Interviewer: The target is a TonB-dependent receptor plug domain-containing protein from Hymenobacter sp. APR13.

Target sequence: MGPRQAPGTIQLSQDLVLLANQTIAVRDLKSIVVTSDQYAGAVRGRGVSSGAGNIVLTYKSAAREAAFPVVIQSAQELQLLRDLSAYWRSQQVTALVMD

Starting nanobody, numbered sequentially: QVQLQESGGGLVQAGGSLRLSCAASGTLYRIIIMGWYRQAPGKERELVASIIGGVVTNYADSVKGRFTISRDNAKNTVYLQMNSLKPEDTAVYYCAVADKNRRNIYEVYDYWGQGTQVTVSS

Structure prediction before any mutation:
Amino acid sequence: MGPRQAPGTIQLSQDLVLLANQTIAVRDLKSIVVTSDQYAGAVRGRGVSSGAGNIVLTYKSAAREAAFPVVIQSAQELQLLRDLSAYWRSQQVTALVMD
Amino acid sequence: QVQLQESGGGLVQAGGSLRLSCAASGTLYRIIIMGWYRQAPGKERELVASIIGGVVTNYADSVKGRFTISRDNAKNTVYLQMNSLKPEDTAVYYCAVADKNRRNIYEVYDYWGQGTQVTVSS
């Protein structure tokens, strides 16, 4: 995610999902699932991956869902996301990265 | 461009079971969320169950333990097995899907079915 980007910038941490207009506490979430087309620029056969995907959240307290578009910009970002996902799983949050 | 075909609704006695199916066809890249909603007369549409990435399930509290959502990844088809049905489960059930290339950032789901009636008699 680049700094000072258009609306829709998402920042993820061990404890928070930061959106343009709201902050979501990971402790309130039942699951965090990220899907993507690998990362932007990854070579796949004759094509190039876009890195485009979604982060899908479900909540502990209600049958609610939220989904936000994301773009994974690099292999390093994808790996950091996988590491973050492992941390969330250690904290009893269902977490999955599907690329 | 995308069509959702619901089936399996009908009339059933309380305590009975039904299995709803929803097949998605048309121009889809990759379905990331499939879900079932229901709406009873005079009530707002509510989420019943969803499956995310084909593996992560989410249920309304009112149906946990009685309903099971599953997906056939090869067919882009989602199922809702409804057991131990109660009169309060009577509603129109709608299938919904979100594609990997979501069209509207303000909505979770891109496409909705026409609905199938489930009626549970006492």
């Amino acid at each position: 995610m680049g700094p000072r980007q258009a609306p829709g910038t998402i920042q993820l941490s061990q404890d928070l999902v930061l959106l343009a207009n709201q902050t979501i506490a990971v402790r309130d979430l039942k699951s965090i699932v990220v899907t993507s087309d690998q990362y932007a620029g990854a070579v796949r056969g004759r094509g190039v991956s876009s890195g485009a995907g979604n982060i899908v959240l479900t909540y502990k307290s209600a049958a609610r869902e939220a989904a936000f578009p994301v773009v994974i910009q690099s292999a390093q970002e994808l790996q950091l996301l996988r590491d973050l996902s492992a941390y969330w799983r250690s904290q009893q949050v269902t977490a999955l990265v599907m690329d | 461009q995308v069509q959702l075909q619901e089936s399996g609704g009908g009339l059933v006695q309380a305590g009975g079971s039904l299995r709803l199916s929803c097949a998605a066809s048309g121009t889809l890249y990759r379905i990331i969320i499939m879900g079932w909603y229901r709406q009873a007369p005079g009530k707002e549409r509510e989420l019943v169950a969803s499956i995310i990435g084909g593996v992560v399930t989410n249920y309304a509290d009112s149906v946990k333990g009685r309903f099971t959502i599953s997906r056939d990844n090869a067919k882009n088809t989602v199922y809702l097995q409804m057991n131990s049905l109660k009169p309060e489960d009577t509603a129109v059930y709608y299938c919904a899907v979100a594609d990997k290339n979501r069209r509207n950032i303000y909505e979770v789901y891109d496409y909705w079915g026409q609905g199938t009636q489930v009626t549970v008699s006492s």

Designer: All structures and binding outcomes here are computational estimates, and none has been measured.

Interviewer: Round one is Tyr59Val in the binder's CDR2, where tyrosine grazes the target's Lys30 and Ala63. What happens?

Designer: Predicted binding is about unchanged. Valine still brushes Lys30, and the ring seems dispensable. The starting design remains the incumbent, our best so far.

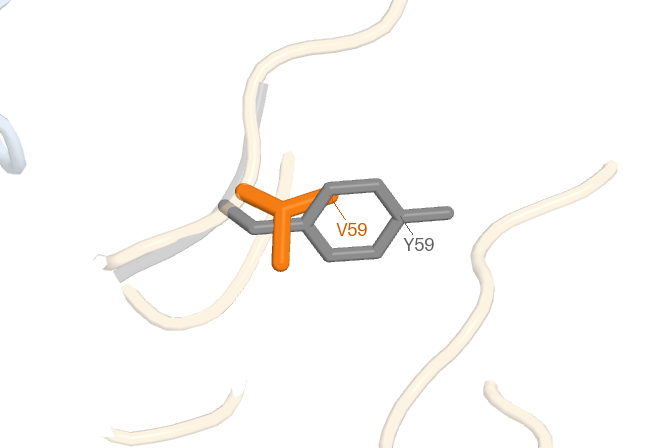
Tyr59Val, with the old side chain gray and the new orange; target residues, blue in close-ups, are too distant to appear. Dashes in these pictures mark polar contacts in a single prediction; only those that persist from model to model count as bonds in the text.

Interviewer: And Tyr59Ile, replacing the same tyrosine?

Designer: It is about as likely to bind, by the model, and is not kept. Isoleucine also just skims the target's Lys30, suggesting a peripheral position.

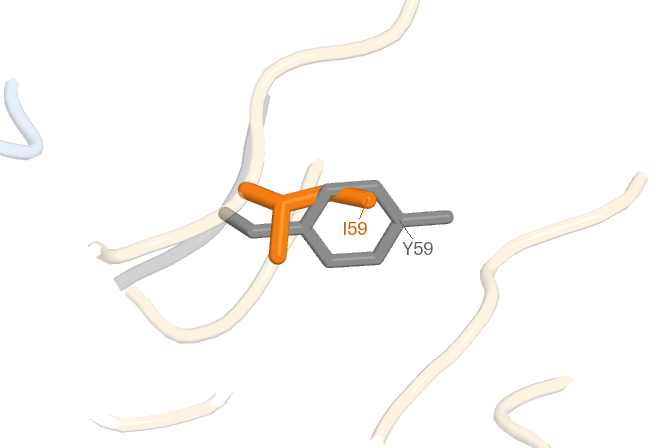
Tyr59Ile, with no target residue near enough to draw.

Interviewer: What about Val108Trp in CDR3? The valine rests against the target's Ala66.

Designer: That is a far poorer predicted binder, with no reliable placement on the target. The bulky indole probably cannot fit where valine sits.

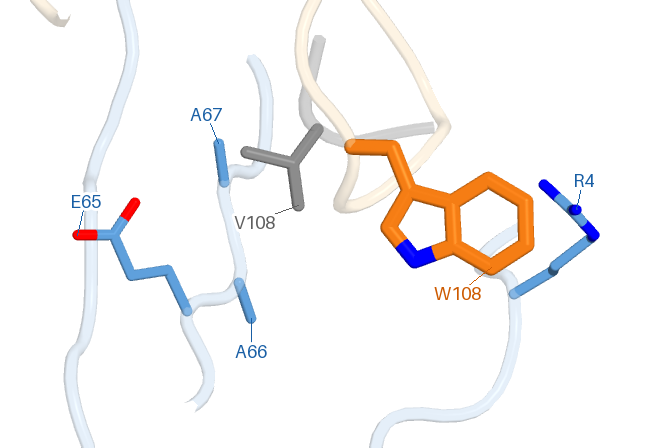
Val108Trp with target Arg4, Glu65, Ala66 and Ala67.

Interviewer: Ser50Lys changes a CDR2 serine that hydrogen-bonds to the target's Glu65.

Designer: The variant is less likely to bind, by the model. Lysine forms a salt bridge with Glu65 and reaches target Thr58, but the binder moves, and its Ile33 loses target Val56. The long side chain may cost more in packing than its charge earns.

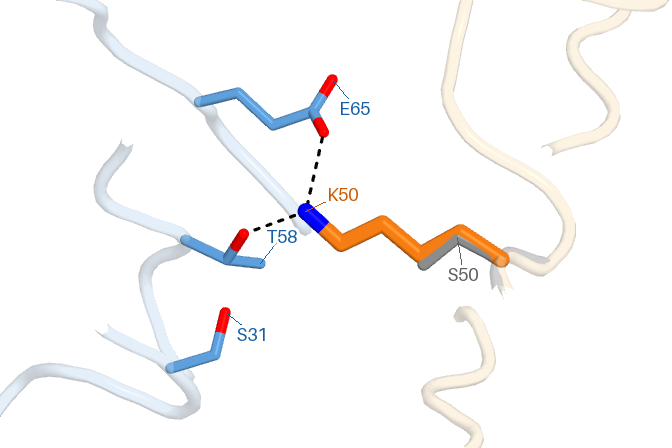
Ser50Lys with target Ser31, Thr58 and Glu65, the old binder overlaid on the new pose.

Interviewer: Ser50Asn/Val56Leu replaces that serine again, along with a CDR2 valine touching the target's Val33 and Thr94.

Designer: Together they make a much poorer predicted binder. Asparagine keeps the Glu65 bond, but leucine loses Val33, and the repositioned binder's Ile52 leaves target Val56. Either substitution could be upsetting the fit.

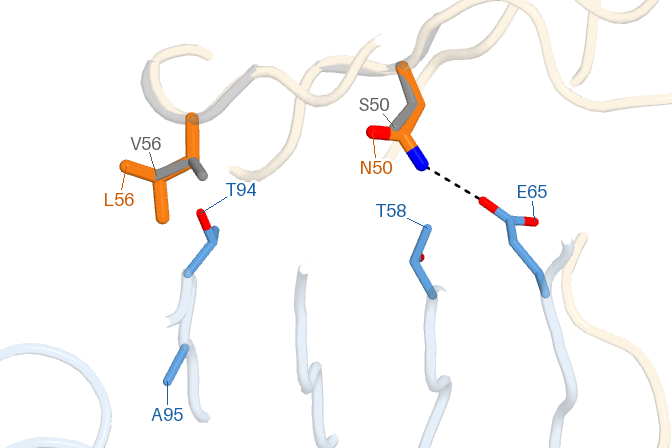
Ser50Asn/Val56Leu with target Thr58, Glu65 and Thr94, the old binder overlaid on the new pose.

Interviewer: Next is Lys100Arg in CDR3. Lysine lies against the target's Ser36, and its backbone bonds to target Asn54.

Designer: This is a better predicted binder and becomes the incumbent. Arginine retains the backbone bond and now touches target Asp37, whose negative charge may suit it, although no salt bridge appears.

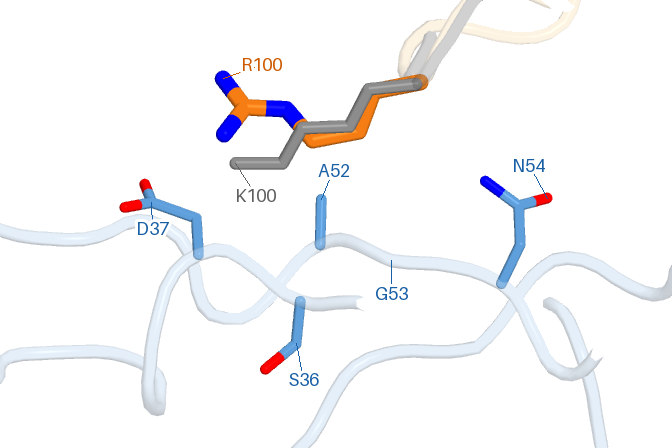
Lys100Arg with target Ser36, Asp37 and Asn54.

Interviewer: How does Val56Leu/Ile105Leu fare? The valine meets target Val33 and Thr94, and the CDR3 isoleucine meets target Pro69.

Designer: By the model, it is less likely to bind than the incumbent. Leu105 adds contacts with target Gly53 and Asn54, while Leu56 trades Val33 for target Leu96. The binder again moves, separating its Ile52 from target Val56. Both Leu56 variants share that loss, which casts suspicion on this leucine without isolating it.

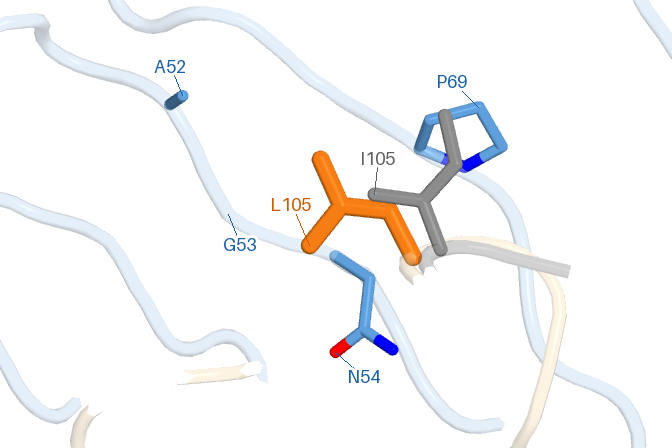
Ile105Leu with target Gly53, Asn54 and Pro69, the old binder overlaid on the new pose.

Interviewer: Val56Ile/Ala98Arg alters the same valine and a CDR3 alanine with no lasting target contact.

Designer: The pair is more likely to bind, by the model, and both substitutions carry forward. Ile56 holds target Val33, perhaps because it branches near the backbone as valine does. Arg98 hydrogen-bonds to target Asn54 and lies against target Ala67, while the binder's Arg100 loses Asp37 and Asn54. Neither substitution can be credited alone.

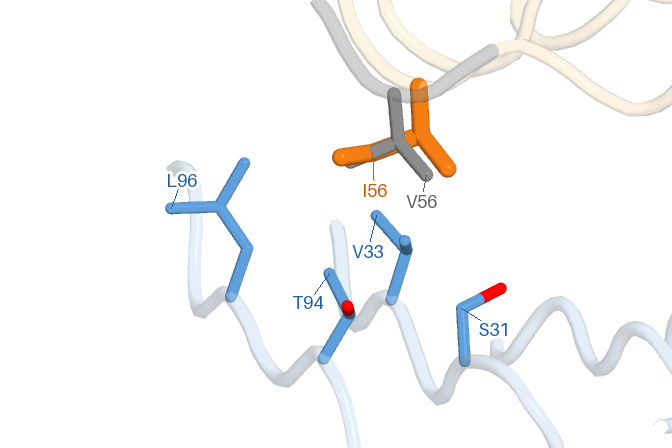
Val56Ile with target Ser31, Val33, Thr94 and Leu96.

Interviewer: Now Arg100Val/Asn104Ile, both in CDR3. The arginine currently touches target Gly53, and the asparagine skims target Ala67 and Pro69.

Designer: The result is a far poorer predicted binder. Val100 only grazes Asn54, and Ile104 only Pro69. Hydrophobic side chains may be ill suited here, particularly beside the polar Asn54.

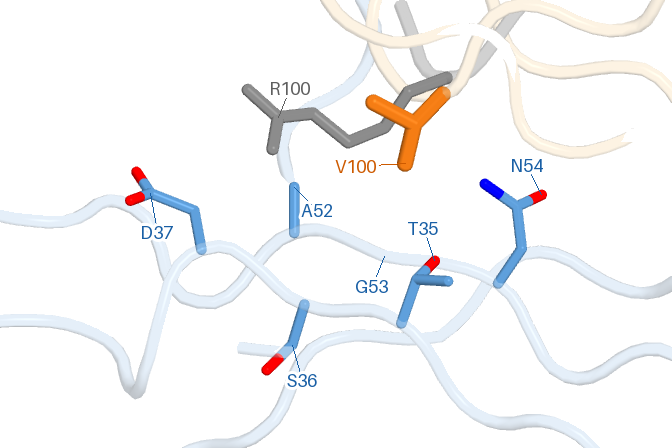
Arg100Val with target Asp37, Gly53 and Asn54.

Interviewer: And Arg98Phe/Arg100Lys? Arg98 engages the target's Asn54 and Ala67, and Arg100 its Gly53.

Designer: The model finds this much less likely to bind and cannot place it convincingly. Phenylalanine cannot supply arginine's hydrogen bond, a plausible cause, though the lysine may contribute.

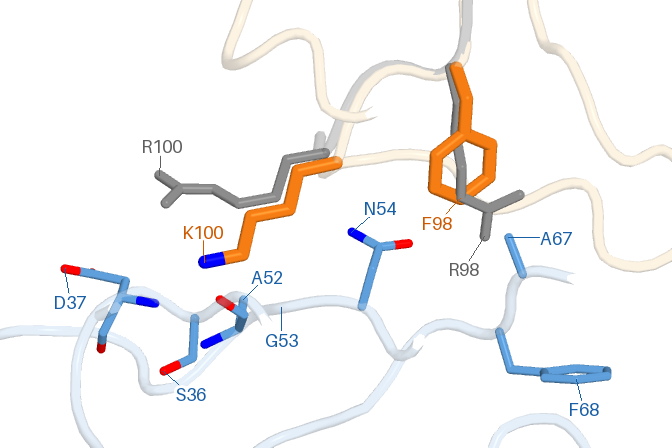
Arg98Phe/Arg100Lys overlaid on the incumbent's pose, with target Gly53, Asn54 and Ala67.

Interviewer: Asp99Glu/Arg100Asn changes a CDR3 aspartate without stable target contact and the arginine beside target Gly53.

Designer: It is a better predicted binder, making it the new incumbent. Asn100 hydrogen-bonds to the target's Thr35, Asn54 and Ala52 backbone. Its compact amide, both donor and acceptor, seems to suit this polar patch. The binder's Arg30 and Asn101 also gain hydrogen bonds. Glu99 makes no lasting contact, but could help indirectly.

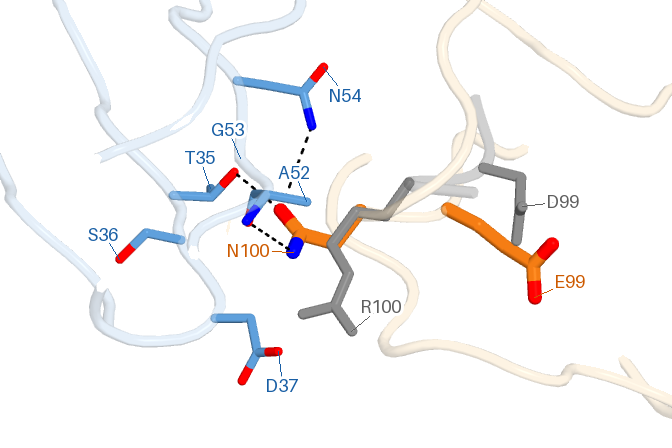
Asp99Glu/Arg100Asn with target Thr35, Ala52 and Asn54.

Interviewer: What of Asn101Ser/Asn104Asp in CDR3? Asn101 bonds to target Ser50 and touches target Ala52, while Asn104 brushes target Ala67 and Pro69.

Designer: That variant is far less likely to bind, by the model. Neither new residue stays in contact. Serine may be too short, or aspartate's charge unwelcome.

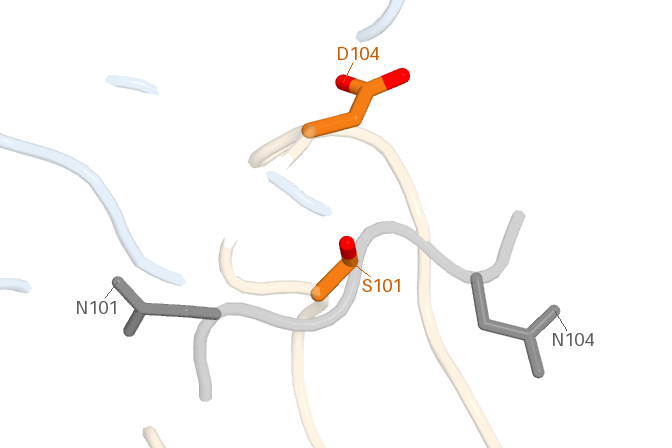
Asn101Ser/Asn104Asp, the old binder overlaid on the new pose, with no target residue near enough to draw.

Interviewer: Take Ile33Leu/Val108Trp. The CDR1 isoleucine sits against target Val56, and the valine against target Glu65 and Ala66.

Designer: It makes a much poorer predicted binder, with no dependable pose. Tryptophan did the same alone, so its bulk is the likely cause.

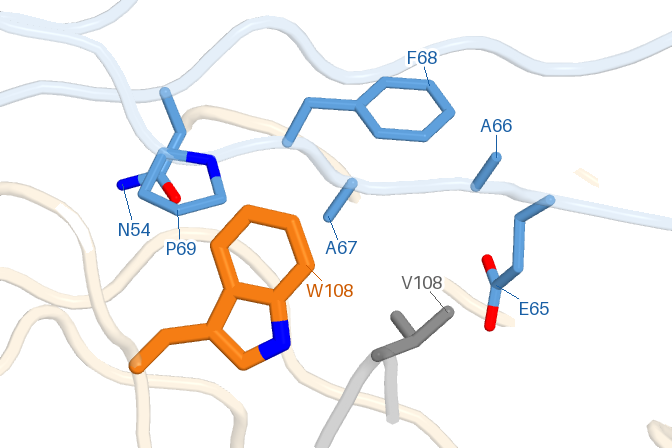
Val108Trp overlaid on the incumbent's pose, with target Glu65, Ala66 and Ala67.

Interviewer: Arg103Leu replaces a CDR3 arginine that lies along target Pro69 and bonds to the backbone of target Val70.

Designer: By the model, binding becomes far less likely. Leucine loses both partners and the binder settles differently, its Ile32 leaving target Thr35. Arginine's reach and hydrogen bonding probably anchor the loop.

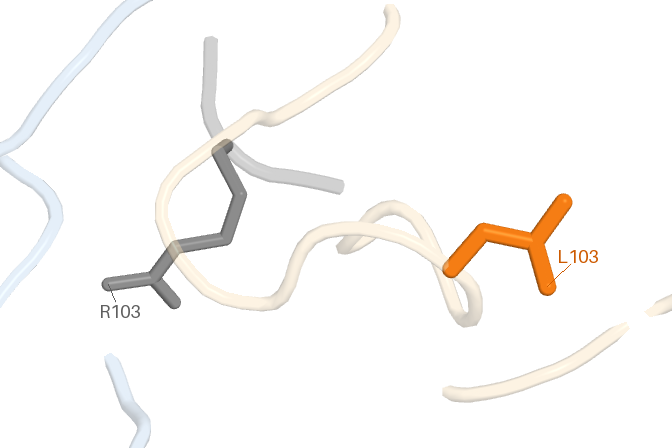
Arg103Leu, the old binder overlaid on the new pose, with no target residue near enough to draw.

Interviewer: And Arg30Met in CDR1, where arginine bonds to the backbone of target Ser36?

Designer: It is a poorer predicted binder. Methionine has length but no side-chain donor, and makes no stable contact. The binder's Asn101 also loses target Ser50 and Ala52, so the arginine may help steady CDR3.

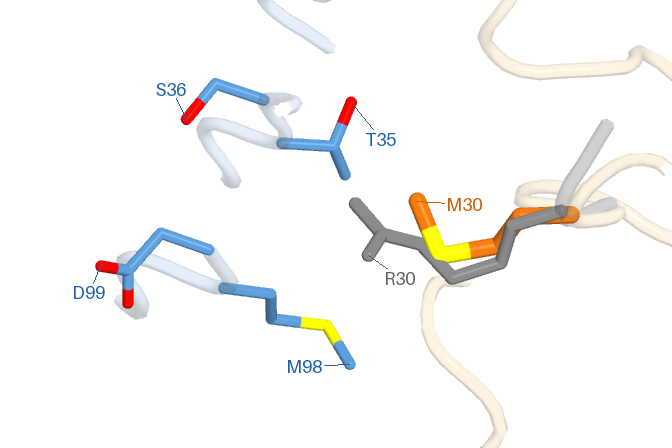
Arg30Met with target Thr35, Ser36, Met98 and Asp99.

Interviewer: Ile33Ser changes the isoleucine against target Val56.

Designer: The model rates it much less likely to bind. Serine scarcely reaches Val56, and the binder's Asn100 loses its bonds to target Thr35 and Ala52. Hydrophobic bulk here apparently supports the surrounding polar contacts.

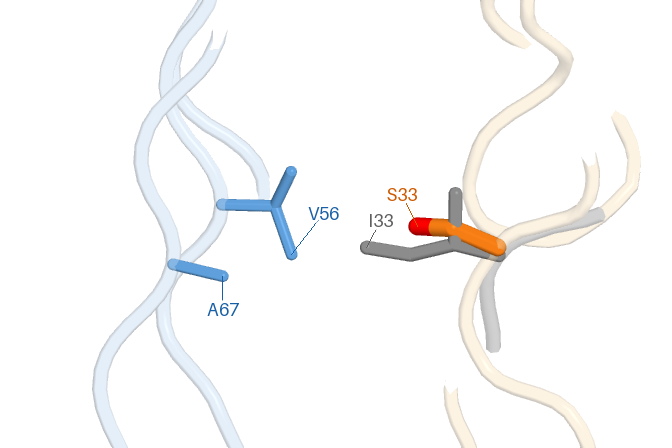
Ile33Ser with target Val56 and Ala67.

Interviewer: And Ile33Leu alone, at that same contact?

Designer: It is neither a better nor a poorer predicted binder, so the incumbent stays. Leucine only brushes target Val56 and Glu65, yet seems to fill enough space. That further implicates tryptophan in Ile33Leu/Val108Trp.

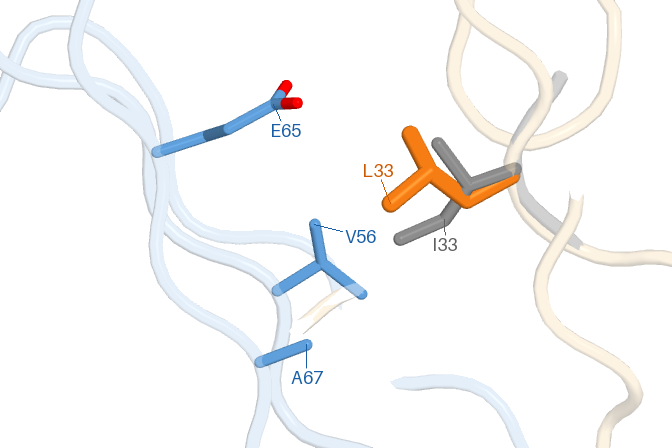
Ile33Leu with target Val56, Glu65 and Ala67.

Interviewer: Which design comes out best overall?

Designer: The one carrying Val56Ile/Ala98Arg/Asp99Glu/Lys100Asn, a far better predicted binder than the start, with a confidently modelled interface.

Its sequence is: QVQLQESGGGLVQAGGSLRLSCAASGTLYRIIIMGWYRQAPGKERELVASIIGGVITNYADSVKGRFTISRDNAKNTVYLQMNSLKPEDTAVYYCAVRENNRRNIYEVYDYWGQGTQVTVSS

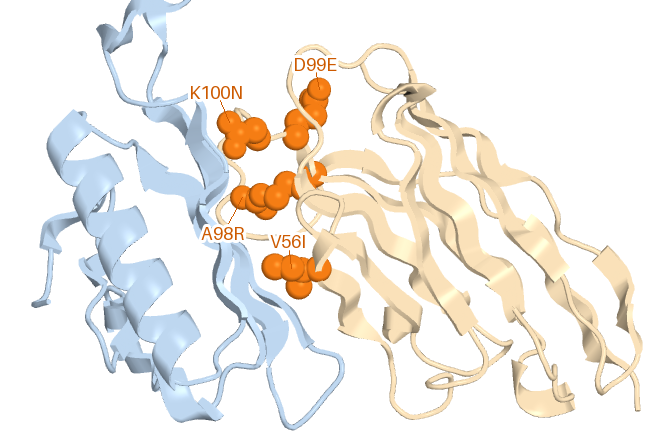
The final complex, target pale blue and binder pale orange, with side chains that differ from the start as orange spheres.

Interviewer: What does this target want from a binder?

Designer: The predictions favor aliphatic side chains against its strands: binder Ile33 or leucine at target Val56, Ile52 at target Val33 and Val56, and Ile56 at target Val33, Thr94 and Leu96. Small residues suit the area around target Glu65, with binder Val108 alongside and Ser50 hydrogen-bonding to it, as Tyr37 and Tyr109 also do.

They also favor well-placed polar groups: binder Arg98 and Asn100 at target Asn54, Asn101 at target Ser50, and Arg30 and Arg103 reaching the target's backbone. Binder position 59 tolerates valine or isoleucine without gain.

They argue against tryptophan at binder position 108, lysine at 50, serine at 33, and hydrophobic replacements for Arg30 or Arg103. Leucine at 56, phenylalanine at 98 and valine at 100 also look unfavorable, though each appears only in combination.